# Mutating a minibinder against a Chloroflexota ester cyclase

The target is an ester cyclase from a Chloroflexota bacterium.

Target sequence: MTDARVQCASSSSDGVGGNAMSAQAKDVVRHYLEAAFVRHEVDQLAPLVSHEGLIKAAQGFVAAFPDINMTFEHTVAEGDWVAVGVSATGTHKGTFQGHAPTGNRWESRATAWYKVSDGRISDSWIVWDWLPIMRAVGAVGEEIKAHP

Starting binder: SIPRELAIAQNLRLIEAYFEHLDKKYGKMSEKKKQEFKEEFKRESKKKSSIKFEEFLFDFLKKIEEEYKK

Backbone model:
Amino acid sequence: MTDARVQCASSSSDGVGGNAMSAQAKDVVRHYLEAAFVRHEVDQLAPLVSHEGLIKAAQGFVAAFPDINMTFEHTVAEGDWVAVGVSATGTHKGTFQGHAPTGNRWESRATAWYKVSDGRISDSWIVWDWLPIMRAVGAVGEEIKAHP
Amino acid sequence: SIPRELAIAQNLRLIEAYFEHLDKKYGKMSEKKKQEFKEEFKRESKKKSSIKFEEFLFDFLKKIEEEYKK
């Protein structure tokens, strides 16, 4: 007598459709940010990022600021877009946008926007507060004391 | 897109701060010329892909400073 599945089937209470897609998108973005801008594993981003230009941009940023460290304040998602508030610190140790390394430290904030398609980041828009970084790299003439 | 427009708005605020810096360094640029730069930045930024967006910003800041040096 095999007239029904008597075993407990997996529940769908953890969301189906939109909620599951948003949770996956947040996870992809968080893993990417941690890999790139906390652990600096920028040669291993292809599983998380489908756009080669975005990978190269992350590699360039970490090359300029190899000790960059991000912390995250809020992560929100709707559909295939994720927005995250970040605070970041770094030291200017590589050429950045034509500016030779100064050794200056900076601290700033950004709102980072990511589109996730097919489980990977396909677009990125980072809205930085650039002024502390520009001071650190010497782009705006204000001296920032470096510790010897 | 909405993230693009937010990035443009924030970068225009940076450009305004940069004008104040360059005014002190090289002498004041006319408000008319500053407005022309801001309009050009908005127009050209809407054409940039996400991967070109930051490069364009920094190239544009260099363009502004070169105008002050004339």
């Amino acid at each position: 007598m095999t007239d029904a599945r008597v075993q407990c089937a997996s529940s769908s209470s953890d969301g189906v459709g939109g909620n599951a897609m948003s949770a996956q998108a947040k996870d992809v973005v968080r893993h990417y940010l941690e890999a790139a801008f906390v652990r600096h594993e920028v040669d291993q981003l292809a599983p998380l990022v489908s756009h080669e230009g975005l990978i190269k941009a992350a590699q360039g940023f970490v090359a300029a600021f190899p000790d960059i460290n991000m912390t995250f304040e809020h992560t929100v998602a709707e559909g295939d877009w994720v927005a995250v508030g970040v605070s970041a610190t770094g030291t200017h140790k590589g050429t950045f946008q034509g500016h030779a390394p100064t050794g200056n430290r900076w601290e700033s904030r950004a709102t980072a926007w990511y589109k996730v398609s097919d489980g990977r980041i396909s677009d990125s828009w980072i809205v930085w507060d650039w002024l502390p970084i520009m001071r650190a790299v010497g782009a705006v003439g204000e001296e920032i004391k470096a510790h010897p | 897109s909405i993230p693009r427009e937010l990035a443009i708005a924030q970068n225009l605020r940076l450009i305004e701060a940069y004008f104040e810096h360059l005014d002190k360094k090289y002498g004041k640029m006319s408000e008319k010329k500053k407005q022309e730069f801001k309009e050009e930045f908005k127009r050209e930024s809407k054409k940039k892909s996400s991967i070109k967006f930051e490069e364009f910003l920094f190239d544009f800041l260099k363009k502004i400073e070169e105008e002050y040096k004339k």

All structures and binding effects here come from computation, not measurement.

## Helices 1 and 3 and the target's aromatic residues

Applied to the starting binder, phenylalanine in place of Tyr18 (helix 1) with threonine in place of Ile51 (helix 3) is predicted to be neutral for binding. Phe18 keeps target Val140 but loses Met134, while Thr51 still meets target His51, Gly53 and Leu54. New hydrogen bonds from binder Gln10 and His21 bring no net advantage, so the starting binder remains the current lead.

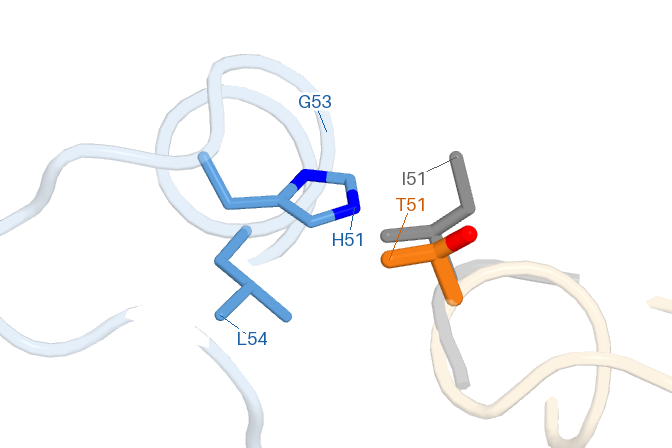
Threonine (orange) in place of Ile51 (gray), with target His51, Gly53 and Leu54 (blue). Only one of the repeated predictions is pictured each time, with dashes for its possible hydrogen bonds; the discussion ignores those that don't recur across predictions.

Leucine in place of Phe58 (helix 3) strongly disfavors predicted binding. The ring rests against target Phe96, Gln97, Trp130 and Met134, whereas the mutant cannot be placed reliably. This largely hydrophobic patch probably needs a broad aromatic side chain.

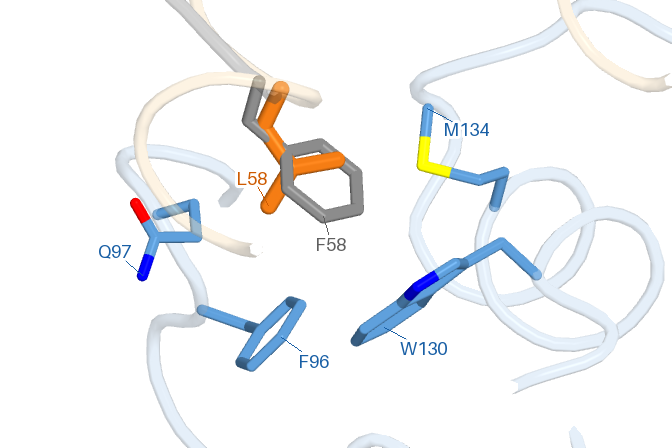
Leucine in place of Phe58, with target Phe96, Gln97, Trp130 and Met134.

The next mutant has alanine in place of Gln10 (helix 1) and asparagine in place of Phe53 (helix 3). Predicted verdict: neutral. Ala10 only grazes target Val127, where glutamine made fuller contact, and Asn53 stays against target Trp125. Neither original side chain seems essential.

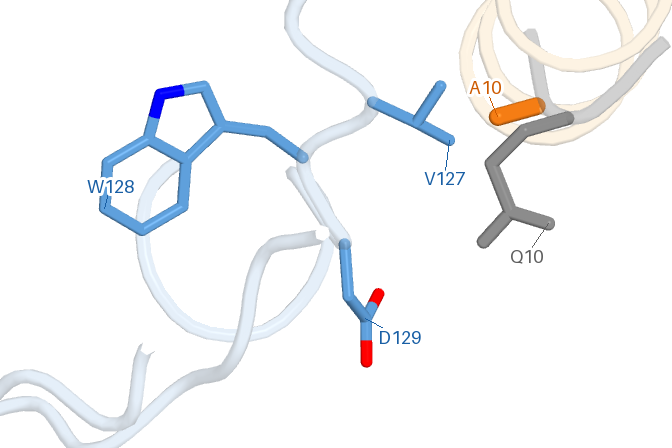
Alanine in place of Gln10, with target Val127, Trp128 and Asp129.

Asparagine in place of Glu55 (helix 3) is predicted to be neutral. It gives up only a glancing contact with target Gln97, which apparently contributes little.

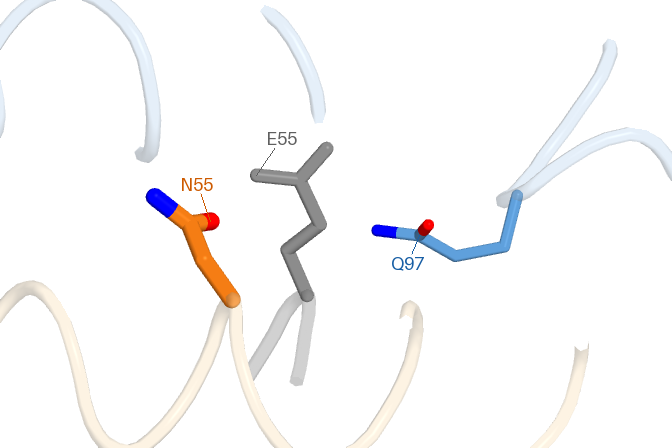
Asparagine in place of Glu55, with target Gln97.

## Helix 1 along the target's strand and loop

Aspartate in place of Glu16 with phenylalanine in place of Tyr18, both in helix 1, favors modelled binding. Position 16 has no lasting contact either way. Without its hydroxyl, ring 18 trades target Met134 for Ala139 and keeps Val140, a plausible nonpolar match, although binder Ile51 loses target Gly53 and Leu54. Neither mutation is tested alone, and both enter the current lead.

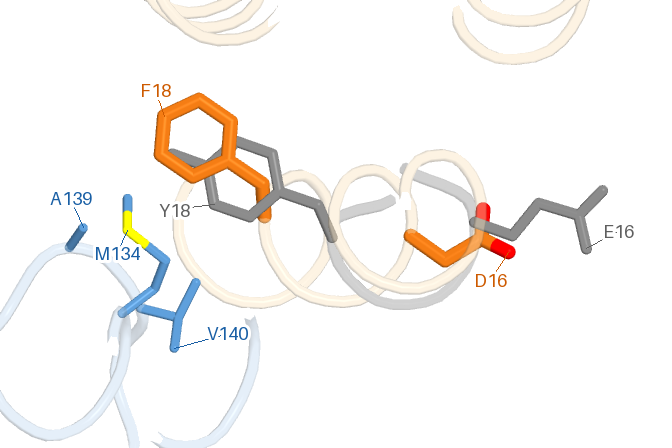
Phenylalanine in place of Tyr18 and aspartate in place of Glu16, with target Met134, Ala139 and Val140.

Threonine goes in place of Ala7 (helix 1). Computed verdict: loss. Its contact shifts from target Val127 to Trp125, and binder Phe18 leaves target Ala139, though binder Ile51 recovers its earlier contacts. A branched, polar side chain may fit poorly against this strand.

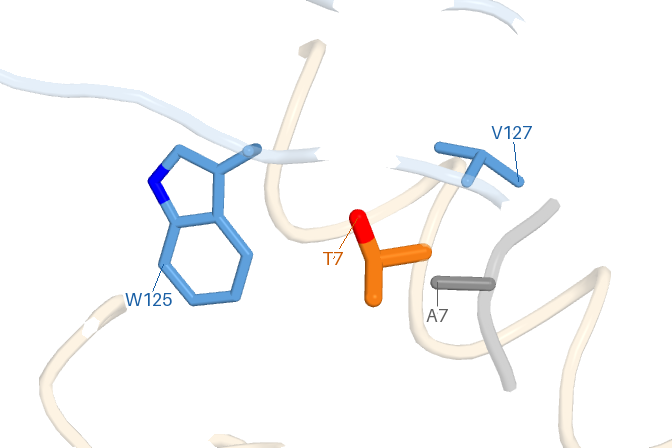
Threonine in place of Ala7, with target Trp125 and Val127.

Leucine in place of His21 (helix 1) is predicted to be highly detrimental. Histidine lies against target Ala139 and Val140 and hydrogen-bonds to the backbone of Ala139 and Gly141. Leucine meets target Ile144 instead, and its side chain cannot form those bonds, which probably loosens the hold on this loop.

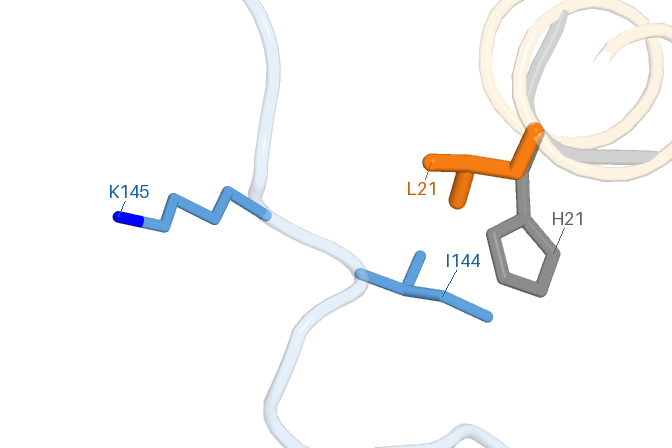
Leucine in place of His21, with target Ile144 and Lys145 and the old binder overlaid on the new pose.

Glutamate in place of Gln10 (helix 1) favors predicted binding and joins the current lead. Both side chains lean on target Val127, and glutamate also brings a negative charge near target Asp129, normally a penalty. The contacts do not explain this gain.

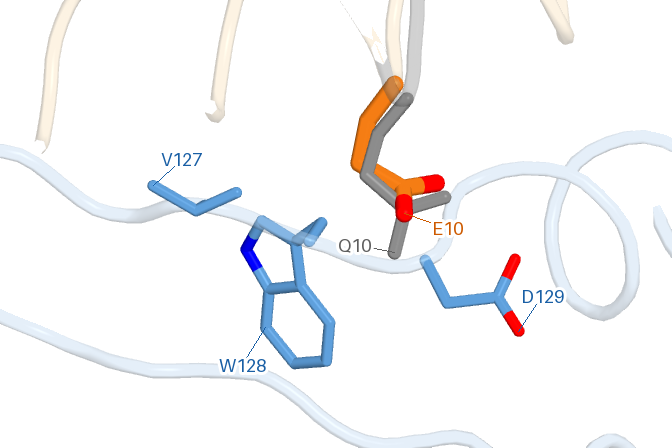
Glutamate in place of Gln10, with target Val127, Trp128 and Asp129.

## Around target Trp125 and Val127

Valine goes in place of Lys48, in a binder loop. Predicted verdict: neutral. Either residue merely brushes target Trp125, so little seems to depend on this side chain.

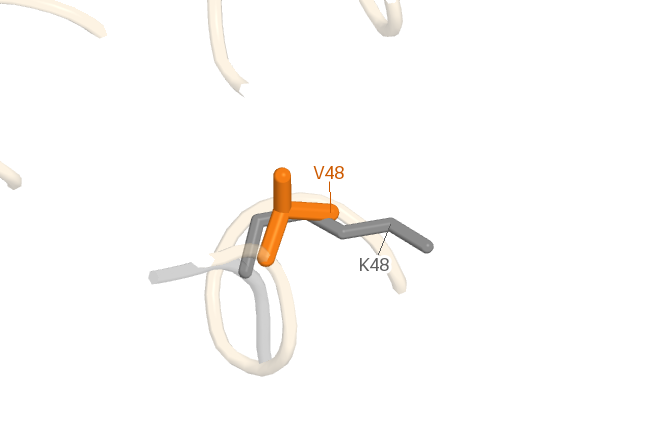
Valine in place of Lys48, with no target residue near enough to show.

Valine in place of Leu6 with arginine in place of Glu10, both in helix 1, is predicted to be detrimental. Both positions lose target Val127: the shorter Val6 has no stable partner, and Arg10 lies against target Asp129. Pairing opposite charges apparently fails to compensate, though the two effects cannot be separated.

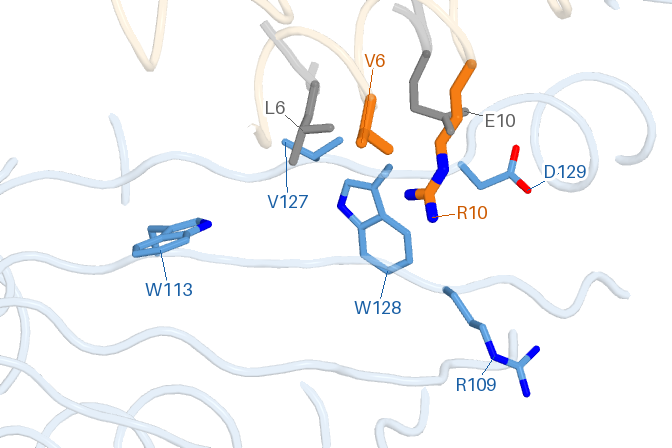
Arginine in place of Glu10 and valine in place of Leu6, with target Arg109, Trp113, Val127, Trp128 and Asp129.

## The target helix bearing Trp130 and Met134

This mutant has valine in place of Leu14 (helix 1) and tyrosine in place of Phe53 (helix 3). Computed verdict: large loss. Val14 retains target Trp130 and Met134 and adds Leu131, while Tyr53 stays on target Trp125, so the contacts offer no explanation. Valine's weaker preference for helices or the added hydroxyl could be responsible.

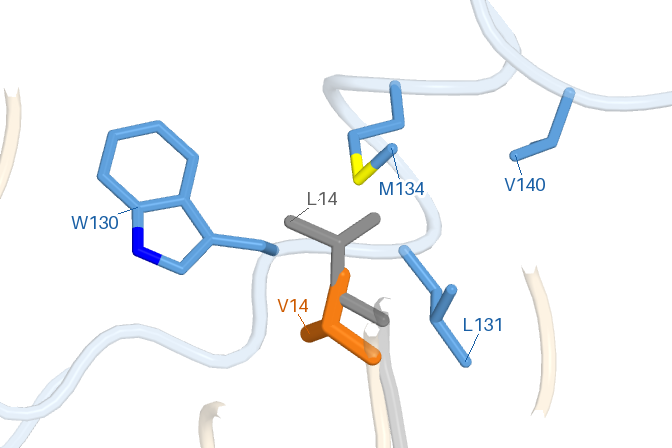
Valine in place of Leu14, with target Trp130, Leu131, Met134 and Val140.

Phenylalanine in place of Leu61 (helix 3) is expected to weaken binding. The ring presses on target Met134, which leucine only skims. Other contacts appear, but binder Leu14 loses target Met134 and binder Leu6 loses target Val127, suggesting that the bulk displaces helix 1.

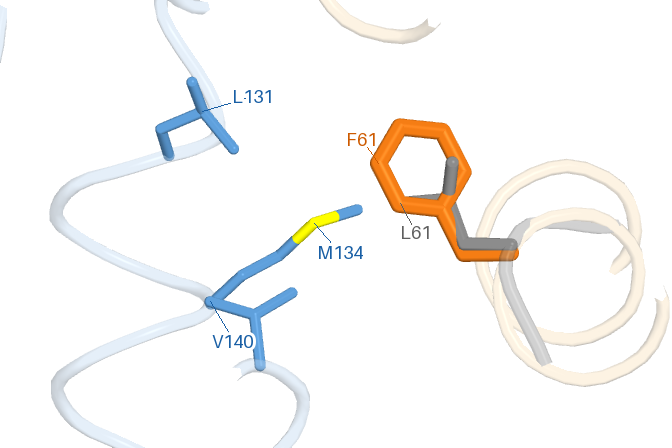
Phenylalanine in place of Leu61, with target Leu131, Met134 and Val140 and the old binder overlaid on the new pose.

Methionine in place of Asn11 (helix 1) disfavors modelled binding. Asparagine lightly contacts target Trp130, while methionine finds no consistent partner. A small polar group may be the better neighbor for the indole here.

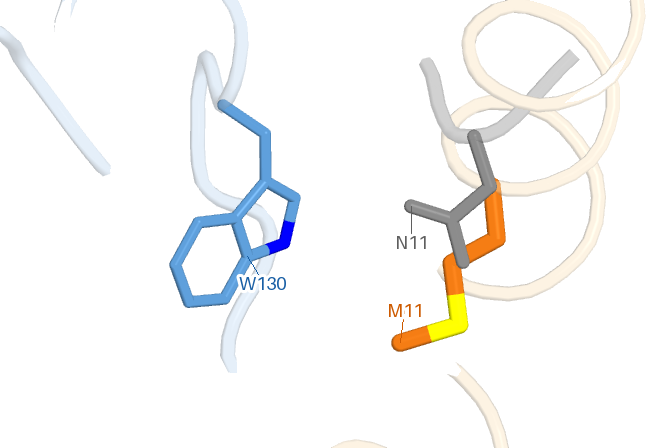
Methionine in place of Asn11, with target Trp130.

## The target's Val140 loop and Trp125 strand

Phenylalanine goes in place of both His21 (helix 1) and Ser45 (helix 2). Predicted verdict: large loss. Position 21 shifts from target Ala139 and Val140 to Val140 and Gly141. Phe45 reaches target Trp125, which serine does not, and binder Leu6 loses target Val127. The earlier leucine mutant makes histidine's removal the likelier cause, but Phe45 may contribute.

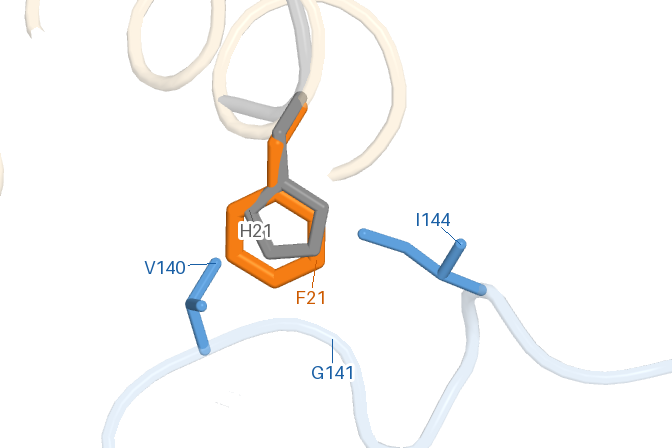
Phenylalanine in place of His21, with target Val140, Gly141 and Ile144 and the old binder overlaid on the new pose.

Glycine in place of Ser50 with methionine in place of Phe53, both in helix 3, is predicted to be beneficial, and the pair enters the current lead. Serine's hydrogen bond to target Asp123 disappears, while Met53 keeps target Trp125. Binder Ile51 now touches target Asp123 and forms a hydrogen bond with target Ser124, backbone to backbone, and binder Ala7 gains target Trp125. Together, the smaller and more flexible residues may let the binder settle closer to the strand.

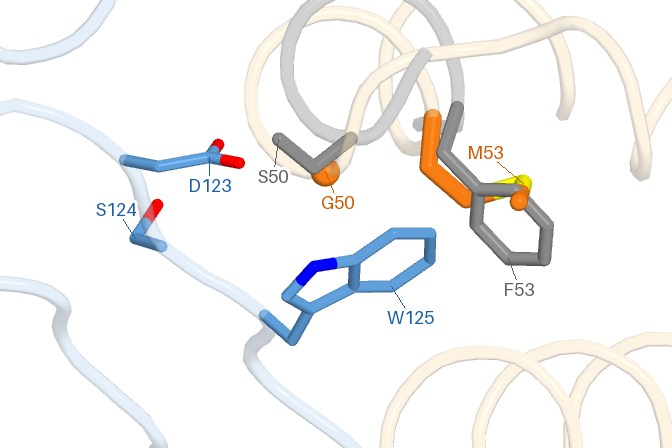
Glycine in place of Ser50 and methionine in place of Phe53, with target Asp123, Ser124 and Trp125.

## The length of helix 1 and the end of helix 3

Methionine in place of Pro3 with tryptophan in place of Ala17, both in helix 1, strongly disfavors predicted binding. Met3 keeps target Trp113 and Trp125 and adds Trp81. Trp17 bears on target Leu131, which alanine hardly reaches, and binder Leu6 loses target Val127. Either larger side chain might unseat the helix.

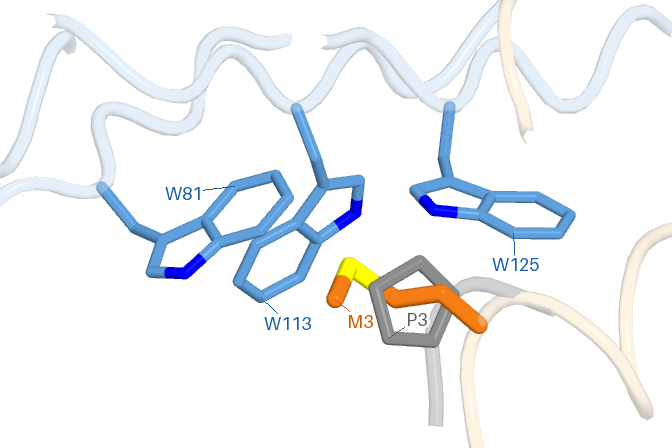
Methionine in place of Pro3, with target Trp81, Trp113 and Trp125.

Isoleucine goes in place of Leu6 and phenylalanine in place of Leu14, both in helix 1. Computed verdict: neutral. Each keeps its old partners, with Ile6 adding target Trp113 and Phe14 adding target Leu131. These hydrophobic exchanges seem tolerated, but the extra contacts bring no advantage.

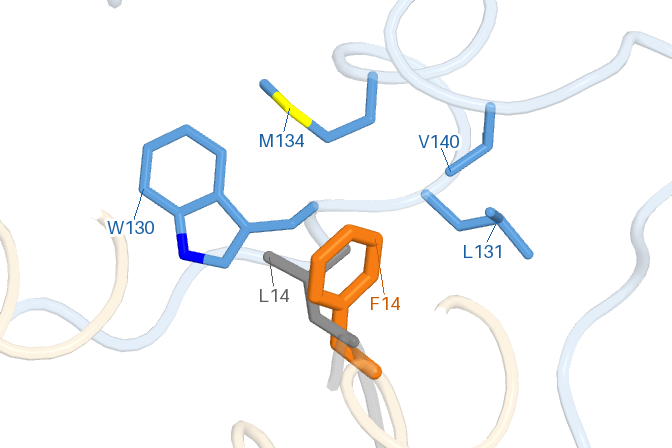
Phenylalanine in place of Leu14, with target Trp130, Leu131, Met134 and Val140.

Lysine in place of Glu66 (helix 3) is predicted to be neutral. Neither residue engages the target consistently, which probably explains why reversing the charge matters so little.

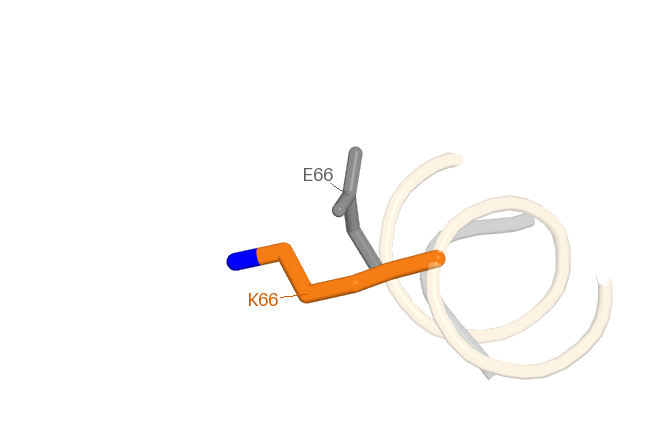
Lysine in place of Glu66, with no target residue near enough to show.

Alanine in place of Leu6 with valine in place of Phe18, both in helix 1, is modelled as binding-neutral. Ala6 still reaches target Val127, while Val18 has only a faint hold on the ring's partners, target Ala139 and Val140. A new hydrogen bond from the backbone of binder Ile51 to target Asp123 may offset this. The current lead stands.

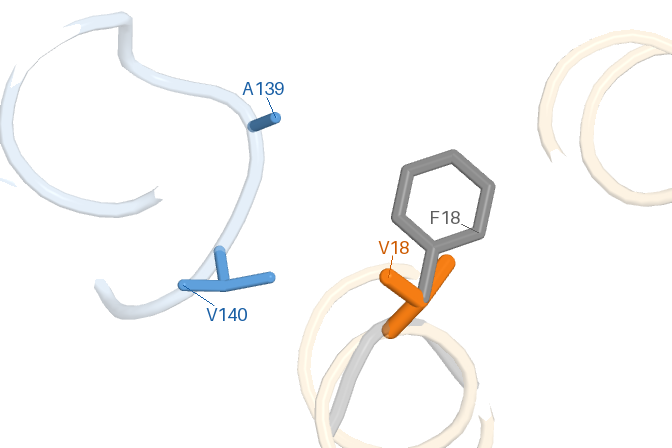
Valine in place of Phe18, with target Ala139 and Val140.

## The whole interface

The best design carries Glu10, Asp16, Phe18, Gly50 and Met53. It is predicted to bind far better than the starting binder, with a confidently modelled interface.

Final binder: SIPRELAIAENLRLIDAFFEHLDKKYGKMSEKKKQEFKEEFKRESKKKSGIKMEEFLFDFLKKIEEEYKK

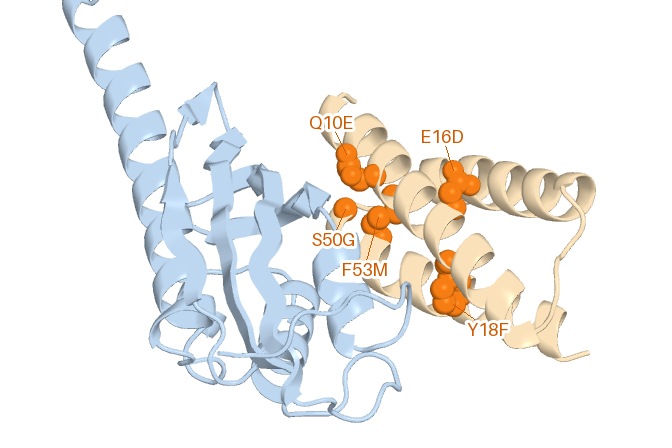
The final complex, with the target pale blue, the binder pale orange and the mutated side chains as orange spheres.

The predictions favor a mostly hydrophobic face on binder helices 1 and 3. Aromatic Phe58 covers target Phe96, Gln97, Trp130 and Met134, with binder Leu14, Glu54 and Leu57 also surrounding that tryptophan. Binder Pro3, Arg4, a small Ala7 and Met53 meet target Trp125, while binder Leu6 and Glu10 meet target Val127. Binder Phe18 rests on target Ala139 and Val140, though positions 6 and 18 allow some variation.

They also favor a few polar contacts: binder His21 bonding to the target's loop backbone, binder Asn11 bonding to target Trp130, and, with Gly50 and Met53 together, the backbone of binder Ile51 pairing with target Ser124.

The predictions argue against leucine at 58 or 21, threonine at 7, methionine at 11 and phenylalanine at 61. Val6 with Arg10, Val14 with Tyr53, Phe21 with Phe45, and Met3 with Trp17 are disfavored as pairs. On this surface, added bulk or an opposite charge does not by itself promise better predicted binding.